# Minibinder edits against a DUF2789 protein

A tryptophan on a strand, with a phenylalanine nearby, gives an aromatic edge to a site otherwise rich in acidic and amide side chains. The site belongs to the target, a bacterial DUF2789 domain-containing protein, and the binder is a helical minibinder of 83 residues.

Target sequence: MDTLMSSLPPELLRFVEDQLANNEVSDDDELREHFIANGLSEEQAWQALTYRALYLRHVFLDGFTPILKGQEALCFNPHSRGWEPVPNP

Starting binder: MRPGETEAERRRRVRRALRRKLAELRIRLEYVREDDSREAKREIAKSFFRLVRFIRRYAEANGLSDFVRADLEYLIREARRAL

Backbone model:
């Protein structure tokens, strides 16, 4: 688990991951401000944004996200219809 | 938001993004419909409903609830029927 993210309450972490996975509309500055407004520290907001590209490109298994599991994260492969490690590290 | 962007341009950009997210939701619905194990269906369905929640909230925050309402109602109904 990401150490900066580990101090977030579970509800706040879920909010962060939902934004990373689904918010393509905000630019990075807007999203950082949104995270800070919702209770992340500046360091936590910056760290969360480092995951953005990865979350936008994949659908992750609940509980097996990059923030929670690092390299053990599992994303959906629509061809195999299974949950697999992130391709091409 | 973006430098030089008017409010009208911003609203068009947000509408385009919402259309893309709705298209993504339709793709996830097709994965929910597949003849998979019940466990596999349940996990991708969680992702489907999280995206529904995001679309609804983001549209509401931008005054575009009506823009997505019919599509969301239809897609939610279809997902429930497939589960």
């Amino acid at each position: 688990m990401d150490t900066l993210m580990s101090s977030l309450p579970p509800e706040l972490l879920r909010f962060v991951e939902d934004q990373l996975a689904n918010n393509e509309v905000s630019d990075d500055d807007e999203l950082r401000e949104h995270f800070i407004a919702n209770g992340l520290s500046e360091e936590q907001a910056w760290q969360a944004l480092t995951y953005r590209a990865l979350y936008l490109r994949h659908v992750f298994l609940d509980g097996f996200t990059p923030i929670l599991k690092g390299q053990e994260a599992l994303c959906f492969n629509p061809h195999s219809r299974g949950w697999e490690p992130v391709p091409n590290p | 938001m973006r430098p030089g962007e008017t409010e009208a341009e911003r609203r068009r950009r947000v509408r385009r993004a919402l259309r893309r997210k709705l298209a993504e939701l339709r793709i996830r619905l097709e994965y929910v419909r597949e003849d998979d194990s019940r466990e596999a269906k349940r996990e991708i369905a969680k992702s489907f409903f999280r995206l529904v929640r995001f679309i609804r909230r983001y549209a509401e925050a931008n005054g575009l609830s009506d823009f997505v309402r019919a599509d969301l109602e239809y897609l939610i109904r279809e997902a429930r029927r497939a589960l």

All structures, and all verdicts on whether an edit helps, harms or preserves binding, are computed rather than measured. Each mutant is made from the current lead, initially the starting binder, and compared with it. Residues belong to the binder unless marked as the target's.

## 1. p.Phe54Leu

Phe54, in helix 2, rests against target Asn22 and Asn23. The p.Phe54Leu variant is predicted to bind worse. No reliable bound arrangement emerges, but leucine may cover these flat amide groups less well than a ring does.

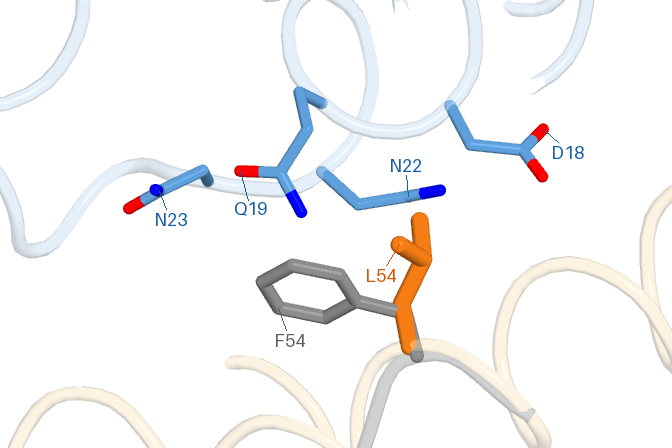
The p.Phe54Leu edit overlaid on the lead's pose, with the old side chain gray, the new one orange, and target Asp18, Gln19, Asn22 and Asn23 blue. Each close-up shows one of several predicted models, with close polar atoms joined by dashes; the text follows the consensus of the predictions, so the two can differ.

## 2. p.Leu51Asn

Leu51, a turn earlier, also lies against target Asn22. Applied to this binder, p.Leu51Asn is predicted to be detrimental. The mutant's placement is uncertain; a nonpolar surface probably serves better here than an amide that needs hydrogen-bond partners.

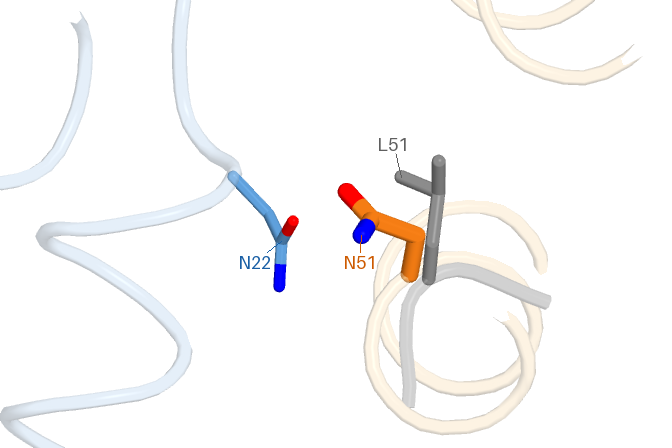
The p.Leu51Asn edit beside target Asn22.

## 3. p.Phe54Asn

A small amide replaces the ring that covers target Asn22 and Asn23. Under p.Phe54Asn, interaction with the target is expected to be disfavored. No dependable complex results, but as with leucine, lost packing area is a plausible cause.

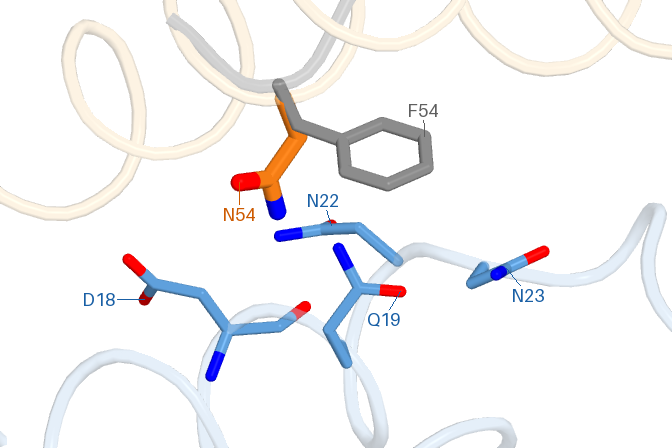
The p.Phe54Asn edit overlaid on the lead's pose, with target Asp18, Gln19, Asn22 and Asn23.

## 4. p.Arg50His and p.Leu51Glu

In helix 2, Arg50 forms a salt bridge with target Asp62, and Leu51 meets target Asn22. The calculation estimates that these edits diminish binding. The new contacts are unresolved. Glutamate may be unwelcome near an acidic surface, though neither edit is tested alone.

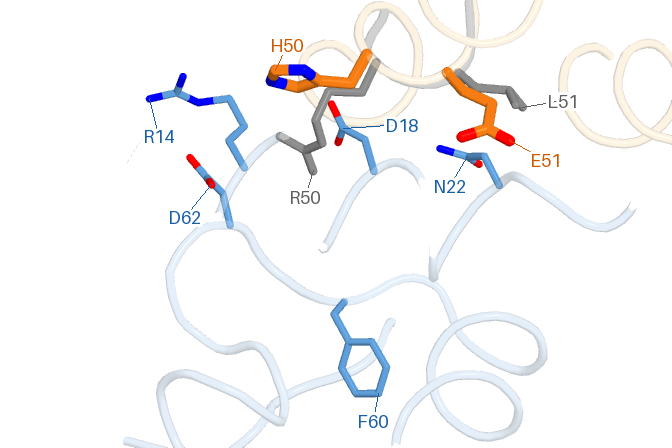
The p.Arg50His and p.Leu51Glu edits overlaid on the lead's pose, with target Asp18, Asn22, Phe60 and Asp62.

## 5. p.Arg20Lys

Arg20, in helix 1, pairs with target Glu24. Introducing p.Arg20Lys keeps predicted affinity about the same, and the lead is unchanged. Lysine finds no lasting partner, and Arg13 loses its hydrogen bond to the backbone of target Val25, suggesting that neither interaction contributes much in this design.

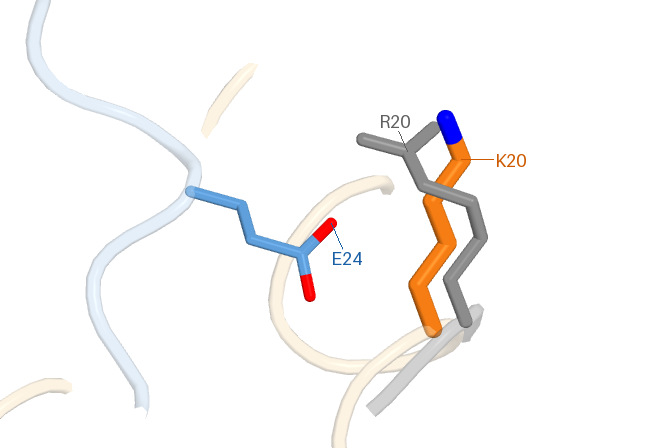
The p.Arg20Lys edit with target Glu24.

## 6. p.Arg20Trp and p.Lys21Tyr

Arg20 and Lys21 both form salt bridges with target Glu24, and Lys21 also hydrogen-bonds to the backbone of target Asn22. The computed effect of the aromatic replacements is unfavorable. With no trustworthy pose, lost charge and added bulk both remain possible causes.

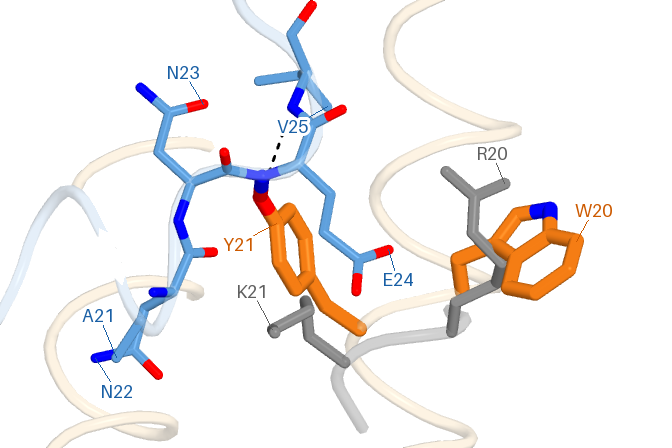
The p.Arg20Trp and p.Lys21Tyr edits with target Ala21 through Val25.

## 7. p.Arg50Ala

This edit trims Arg50, the partner of target Asp62, to a methyl group. The variant is predicted to bind far better and becomes the current lead.

Ala50 only grazes target Asp18 and Asn22. Elsewhere, Arg28 gains a hydrogen bond to target Asn22, Phe54 reaches target Gln19, and Arg53 nears the similarly charged target Arg14. Arg13, Arg20 and Glu43 lose contacts. Removing a long side chain may let the helices settle around target Asn22, outweighing the lost salt bridges.

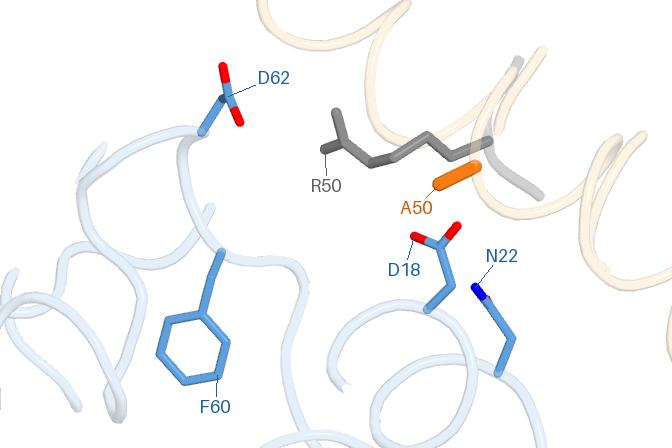
The p.Arg50Ala edit with target Asp18, Asn22, Phe60 and Asp62.

## 8. p.Phe54Thr and p.Tyr58Ile

Phe54 now covers target Gln19, Asn22 and Asn23, while Tyr58, a turn later, leans on target Val25. Together these edits are predicted to be highly detrimental. Thr54 keeps the asparagines but not the glutamine, Ile58 keeps the valine, and Arg2 releases target Val25 and Glu30. The smaller, beta-branched side chains probably pack less fully and suit a helix less well.

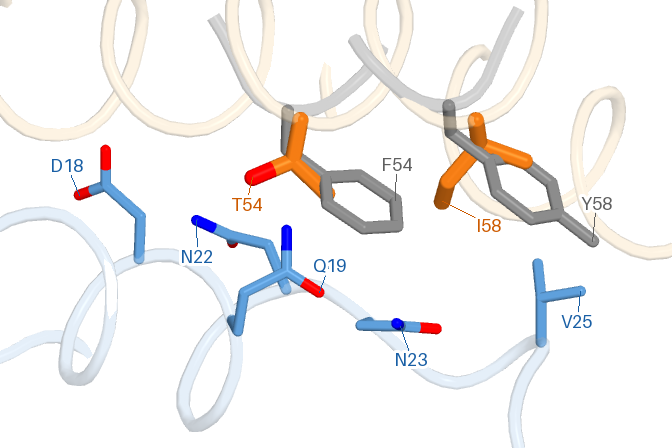
The p.Phe54Thr and p.Tyr58Ile edits with target Gln19, Asn22, Asn23 and Val25.

## 9. p.Ile44Val and p.Phe54Thr

Ile44, in helix 2, sits against target Phe76 and Trp83, and Phe54 against the target's amide cluster. Interaction is expected to be strongly disfavored in this mutant. It cannot be placed reliably; packing may thin at both spots, but valine's share is unknown.

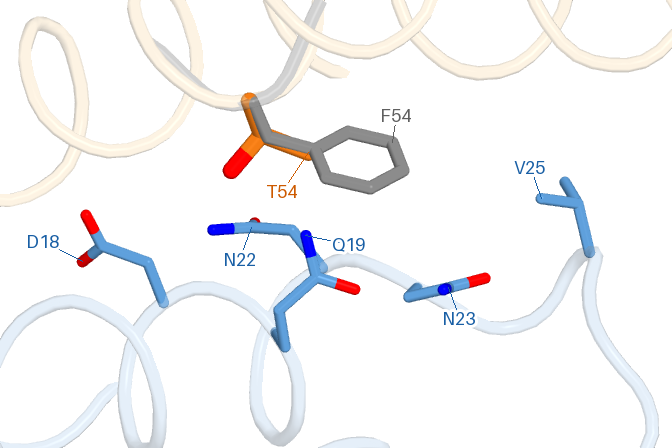
The p.Phe54Thr edit overlaid on the lead's pose, with target Gln19, Asn22, Asn23 and Val25.

## 10. p.Arg28Lys and p.Lys46Arg

Arg28, in helix 1, hydrogen-bonds to target Asn22, and Lys46, in helix 2, pairs with target Asp62. The calculation estimates that the exchange diminishes binding. Arg46 preserves the salt bridge, whereas Lys28 merely brushes target Val59. The missing hydrogen bond is the likelier cause, since both charges are conserved.

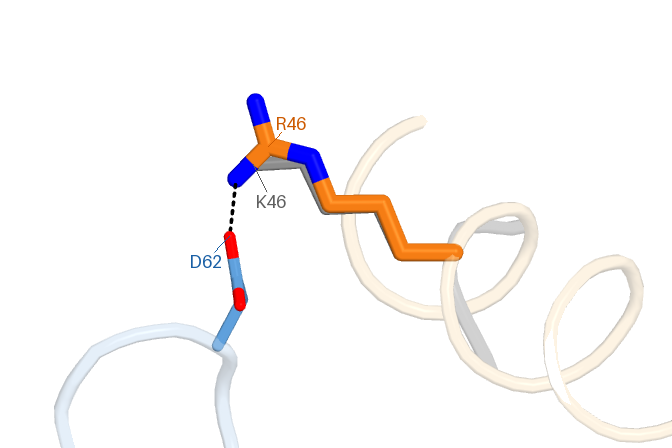
The p.Lys46Arg edit with target Asp62.

## 11. p.Ala17Tyr and p.Ala50Asp

Ala17, in helix 1, fits against target Val25, and Ala50 skims target Asp18 and Asn22. Introducing these edits sharply lowers predicted affinity. No credible arrangement is found. Tyrosine could crowd the valine, aspartate could repel target Asp18, or both.

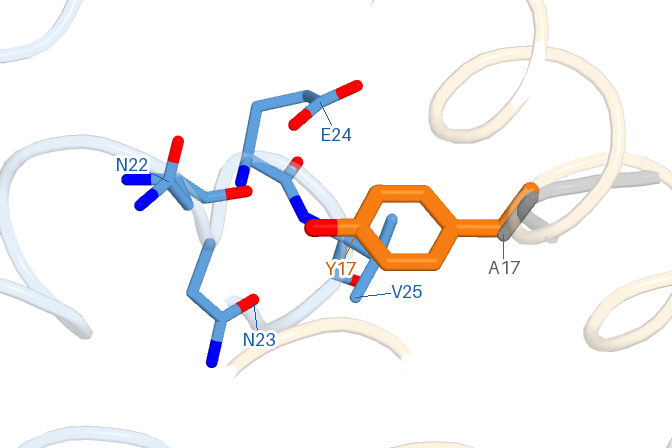
The p.Ala17Tyr edit overlaid on the lead's pose, with target Asn22 through Val25.

## 12. p.Arg13Lys and p.Arg53Val

Arg13, in helix 1, now lacks a consistent partner; Arg53, in helix 2, bridges to target Asp18 near target Arg14. The computed effect is strongly unfavorable. Val53 has no stable contact, Lys13 just reaches target Val25, Ala17 leaves that valine, and Arg2 shifts its salt bridge to target Asp27. Both the unpaired target Asp18 and this rearrangement may contribute.

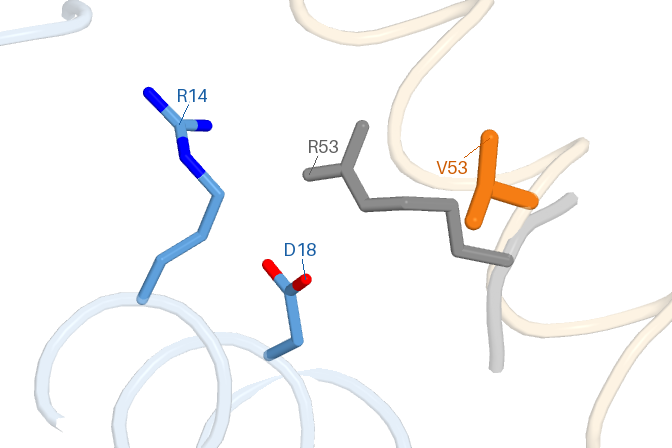
The p.Arg53Val edit with target Arg14 and Asp18.

## 13. p.Arg2His and p.Asp36Gln

Both positions lie in loops. Arg2 engages target Glu30 and the backbone of target Val25, while Asp36 pairs with target Arg81. The variant is predicted to bind far worse. Its pose is unsettled, but neutralizing these residues plausibly removes salt bridges at both ends of the interface.

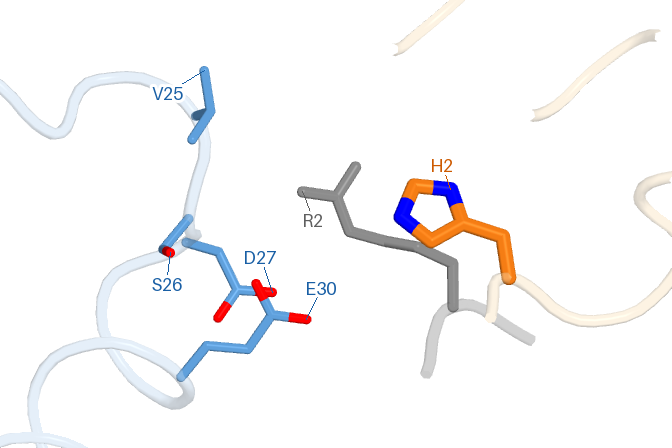
The p.Arg2His edit with target Val25, Ser26, Asp27 and Glu30.

## 14. p.Phe54Ala

Alanine removes the ring lying over target Gln19, Asn22 and Asn23. Applied to the current lead, p.Phe54Ala is predicted to be severely detrimental. No dependable contacts can be read, but the result fits the other replacements here, which all point to a need for a broad side chain.

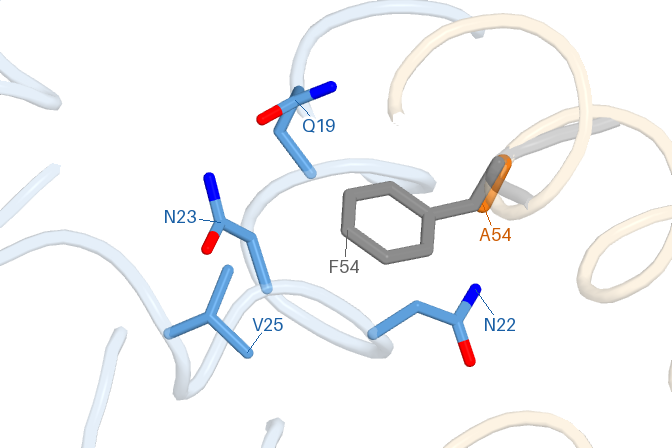
The p.Phe54Ala edit overlaid on the lead's pose, with target Gln19, Asn22, Asn23 and Val25.

## 15. p.Arg2Val and p.Ser47Ala

Arg2 holds target Val25 and Glu30, and Ser47, in helix 2, lightly touches target Val59. Under these edits, interaction is expected to be disfavored. Ala47 keeps the light touch, while Val2 disengages. That loss seems the likelier cause, despite a new hydrogen bond from the Met1 backbone to target Glu30.

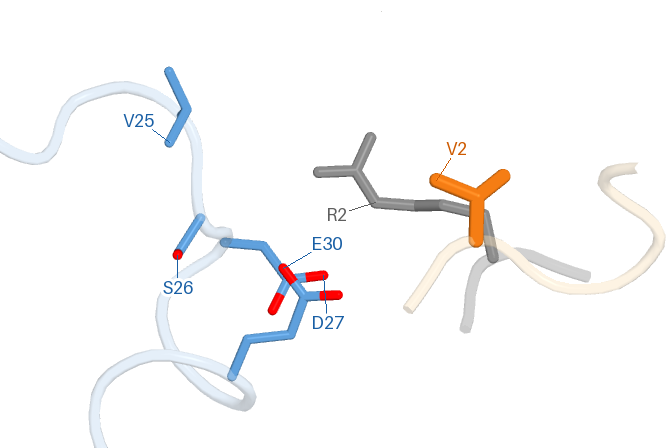
The p.Arg2Val edit with target Val25, Ser26, Asp27 and Glu30.

## 16. p.Lys21Gln and p.Glu24Arg

In helix 1, Lys21 pairs with target Glu24 and bonds to the backbone of target Asn22. The binder's own Glu24 lies close to that same target glutamate. The calculation estimates that these edits greatly boost binding, and both join Ala50 in the current lead.

Arg24 lies along target Glu24 and hydrogen-bonds to the backbone of target Ala21 and Asn22, while Gln21 meets target Val25. Arg20 regains its salt bridge, Arg28 adds a bond to the backbone of target Ala21, and Tyr31 reaches target Val59. Arg53 leaves target Asp18 and Arg14, and Phe54 leaves target Gln19. Exchanging a repelled acid for a hydrogen-bond donor probably helps, though the edits are not separated.

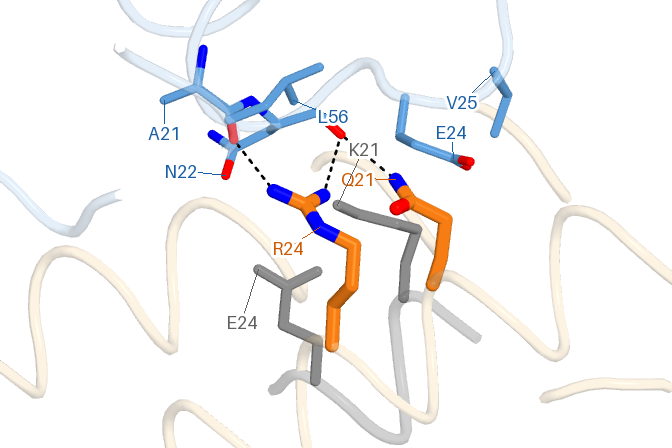
The p.Lys21Gln and p.Glu24Arg edits with target Ala21, Asn22, Glu24 and Val25.

## 17. p.Arg20Glu and p.Phe67Asp

Arg20 again pairs with target Glu24; Phe67, in helix 3, has no regular target contact. Introducing these acids greatly lowers predicted affinity. Neither engages the target, although Arg24 takes up the salt bridge. Glu20 may be repelled by the site, and Asp67 may disturb the binder's own fold.

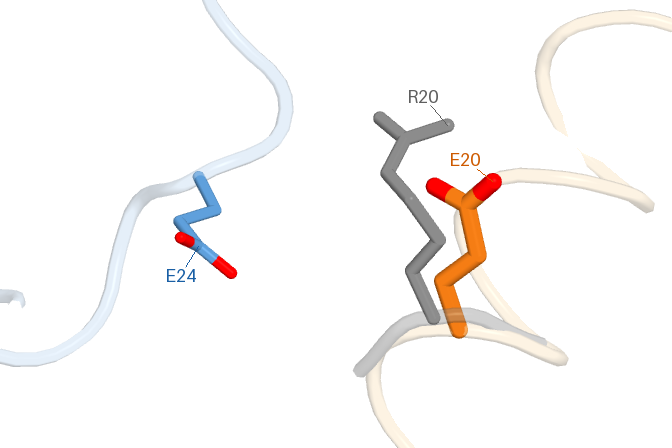
The p.Arg20Glu edit with target Glu24.

## 18. p.Glu34Ile and p.Asp35Ala

Glu34 ends helix 1 and Asp35 begins the next loop; neither has a lasting target contact in the current lead. The computed effect is favorable, and both edits are carried forward.

Ile34 rests on target Phe76 and Pro78, and Ala35 on the same phenylalanine. Asp36 lies against target Arg81 with a hydrogen bond between their backbones, and Arg28 meets target Val59. Nonpolar side chains probably suit this aromatic edge better than acids do.

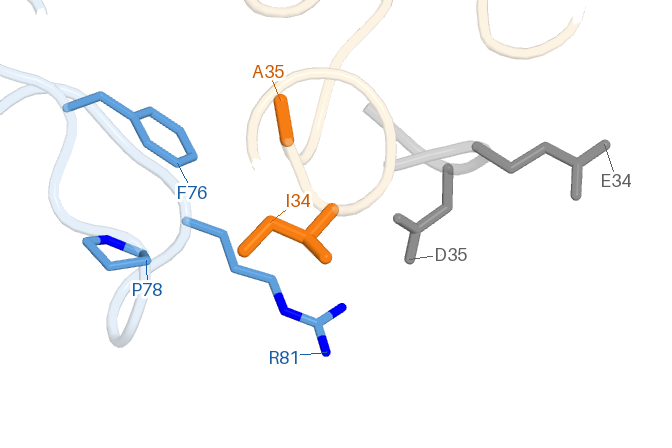
The p.Glu34Ile and p.Asp35Ala edits, the old binder overlaid on the new pose, with target Phe76, Pro78 and Arg81.

## 19. p.Ala35Tyr and p.Asp36Gly

Ala35 touches target Phe76, and Asp36 holds target Arg81. The variant is predicted to bind worse, so the lead stays. Tyr35 only grazes that arginine and Gly36 disengages, although Ile34 now reaches it. Tyrosine may not fit where alanine does, and glycine may loosen the loop.

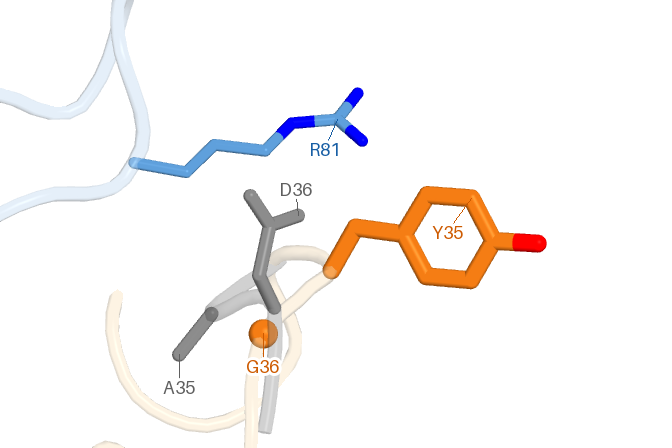
The p.Ala35Tyr and p.Asp36Gly edits, the old binder overlaid on the new pose, with target Arg81.

## The resulting design

Mutant 18 is the best overall and is predicted to bind far better than the start. It carries p.Lys21Gln, p.Glu24Arg, p.Glu34Ile, p.Asp35Ala and p.Arg50Ala, and its interface is modelled with confidence.

Final sequence: MRPGETEAERRRRVRRALRRQLARLRIRLEYVRIADSREAKREIAKSFFALVRFIRRYAEANGLSDFVRADLEYLIREARRAL

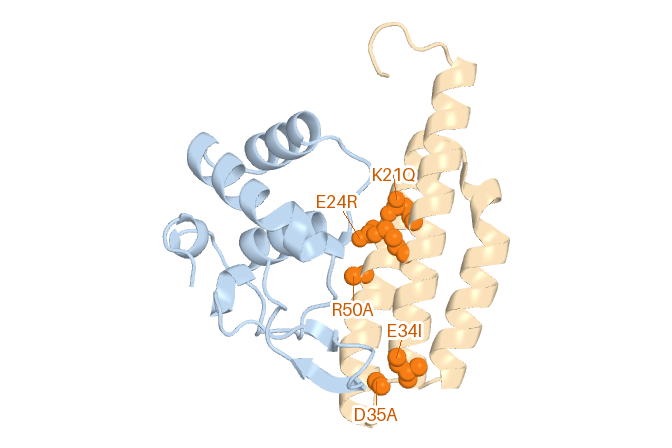
The whole final complex, target pale blue and binder pale orange, with side chains that differ from the start as orange spheres.

## What this target wants from a binder

Around target Ala21 through Val25, the predictions favor hydrogen-bond donors backed by close packing. Arg24 and Arg28 supply the bonds, while Leu51 and the broad ring of Phe54 cover target Asn22, with a small, neutral residue at position 50. Ala17, Gln21 and Tyr58 surround target Val25.

At target Phe76, Pro78 and Trp83, they favor nonpolar surfaces from Tyr31, Ile34, Ala35 and Ile44, with the Asp36 backbone meeting target Arg81. Basic side chains suit the target's acids: Arg2, Arg20, Lys46 and Arg57 pair with target Glu30, Glu24, Asp62 and Asp18, respectively.

Single edits argue against shrinking Phe54, putting a polar amide at 51, or keeping arginine at 50 for its salt bridge. Paired edits argue, less certainly, against acids at 20, 24 or 50, bulky rings at 17, 20, 21 or 35, and giving up arginine at 2 or 28.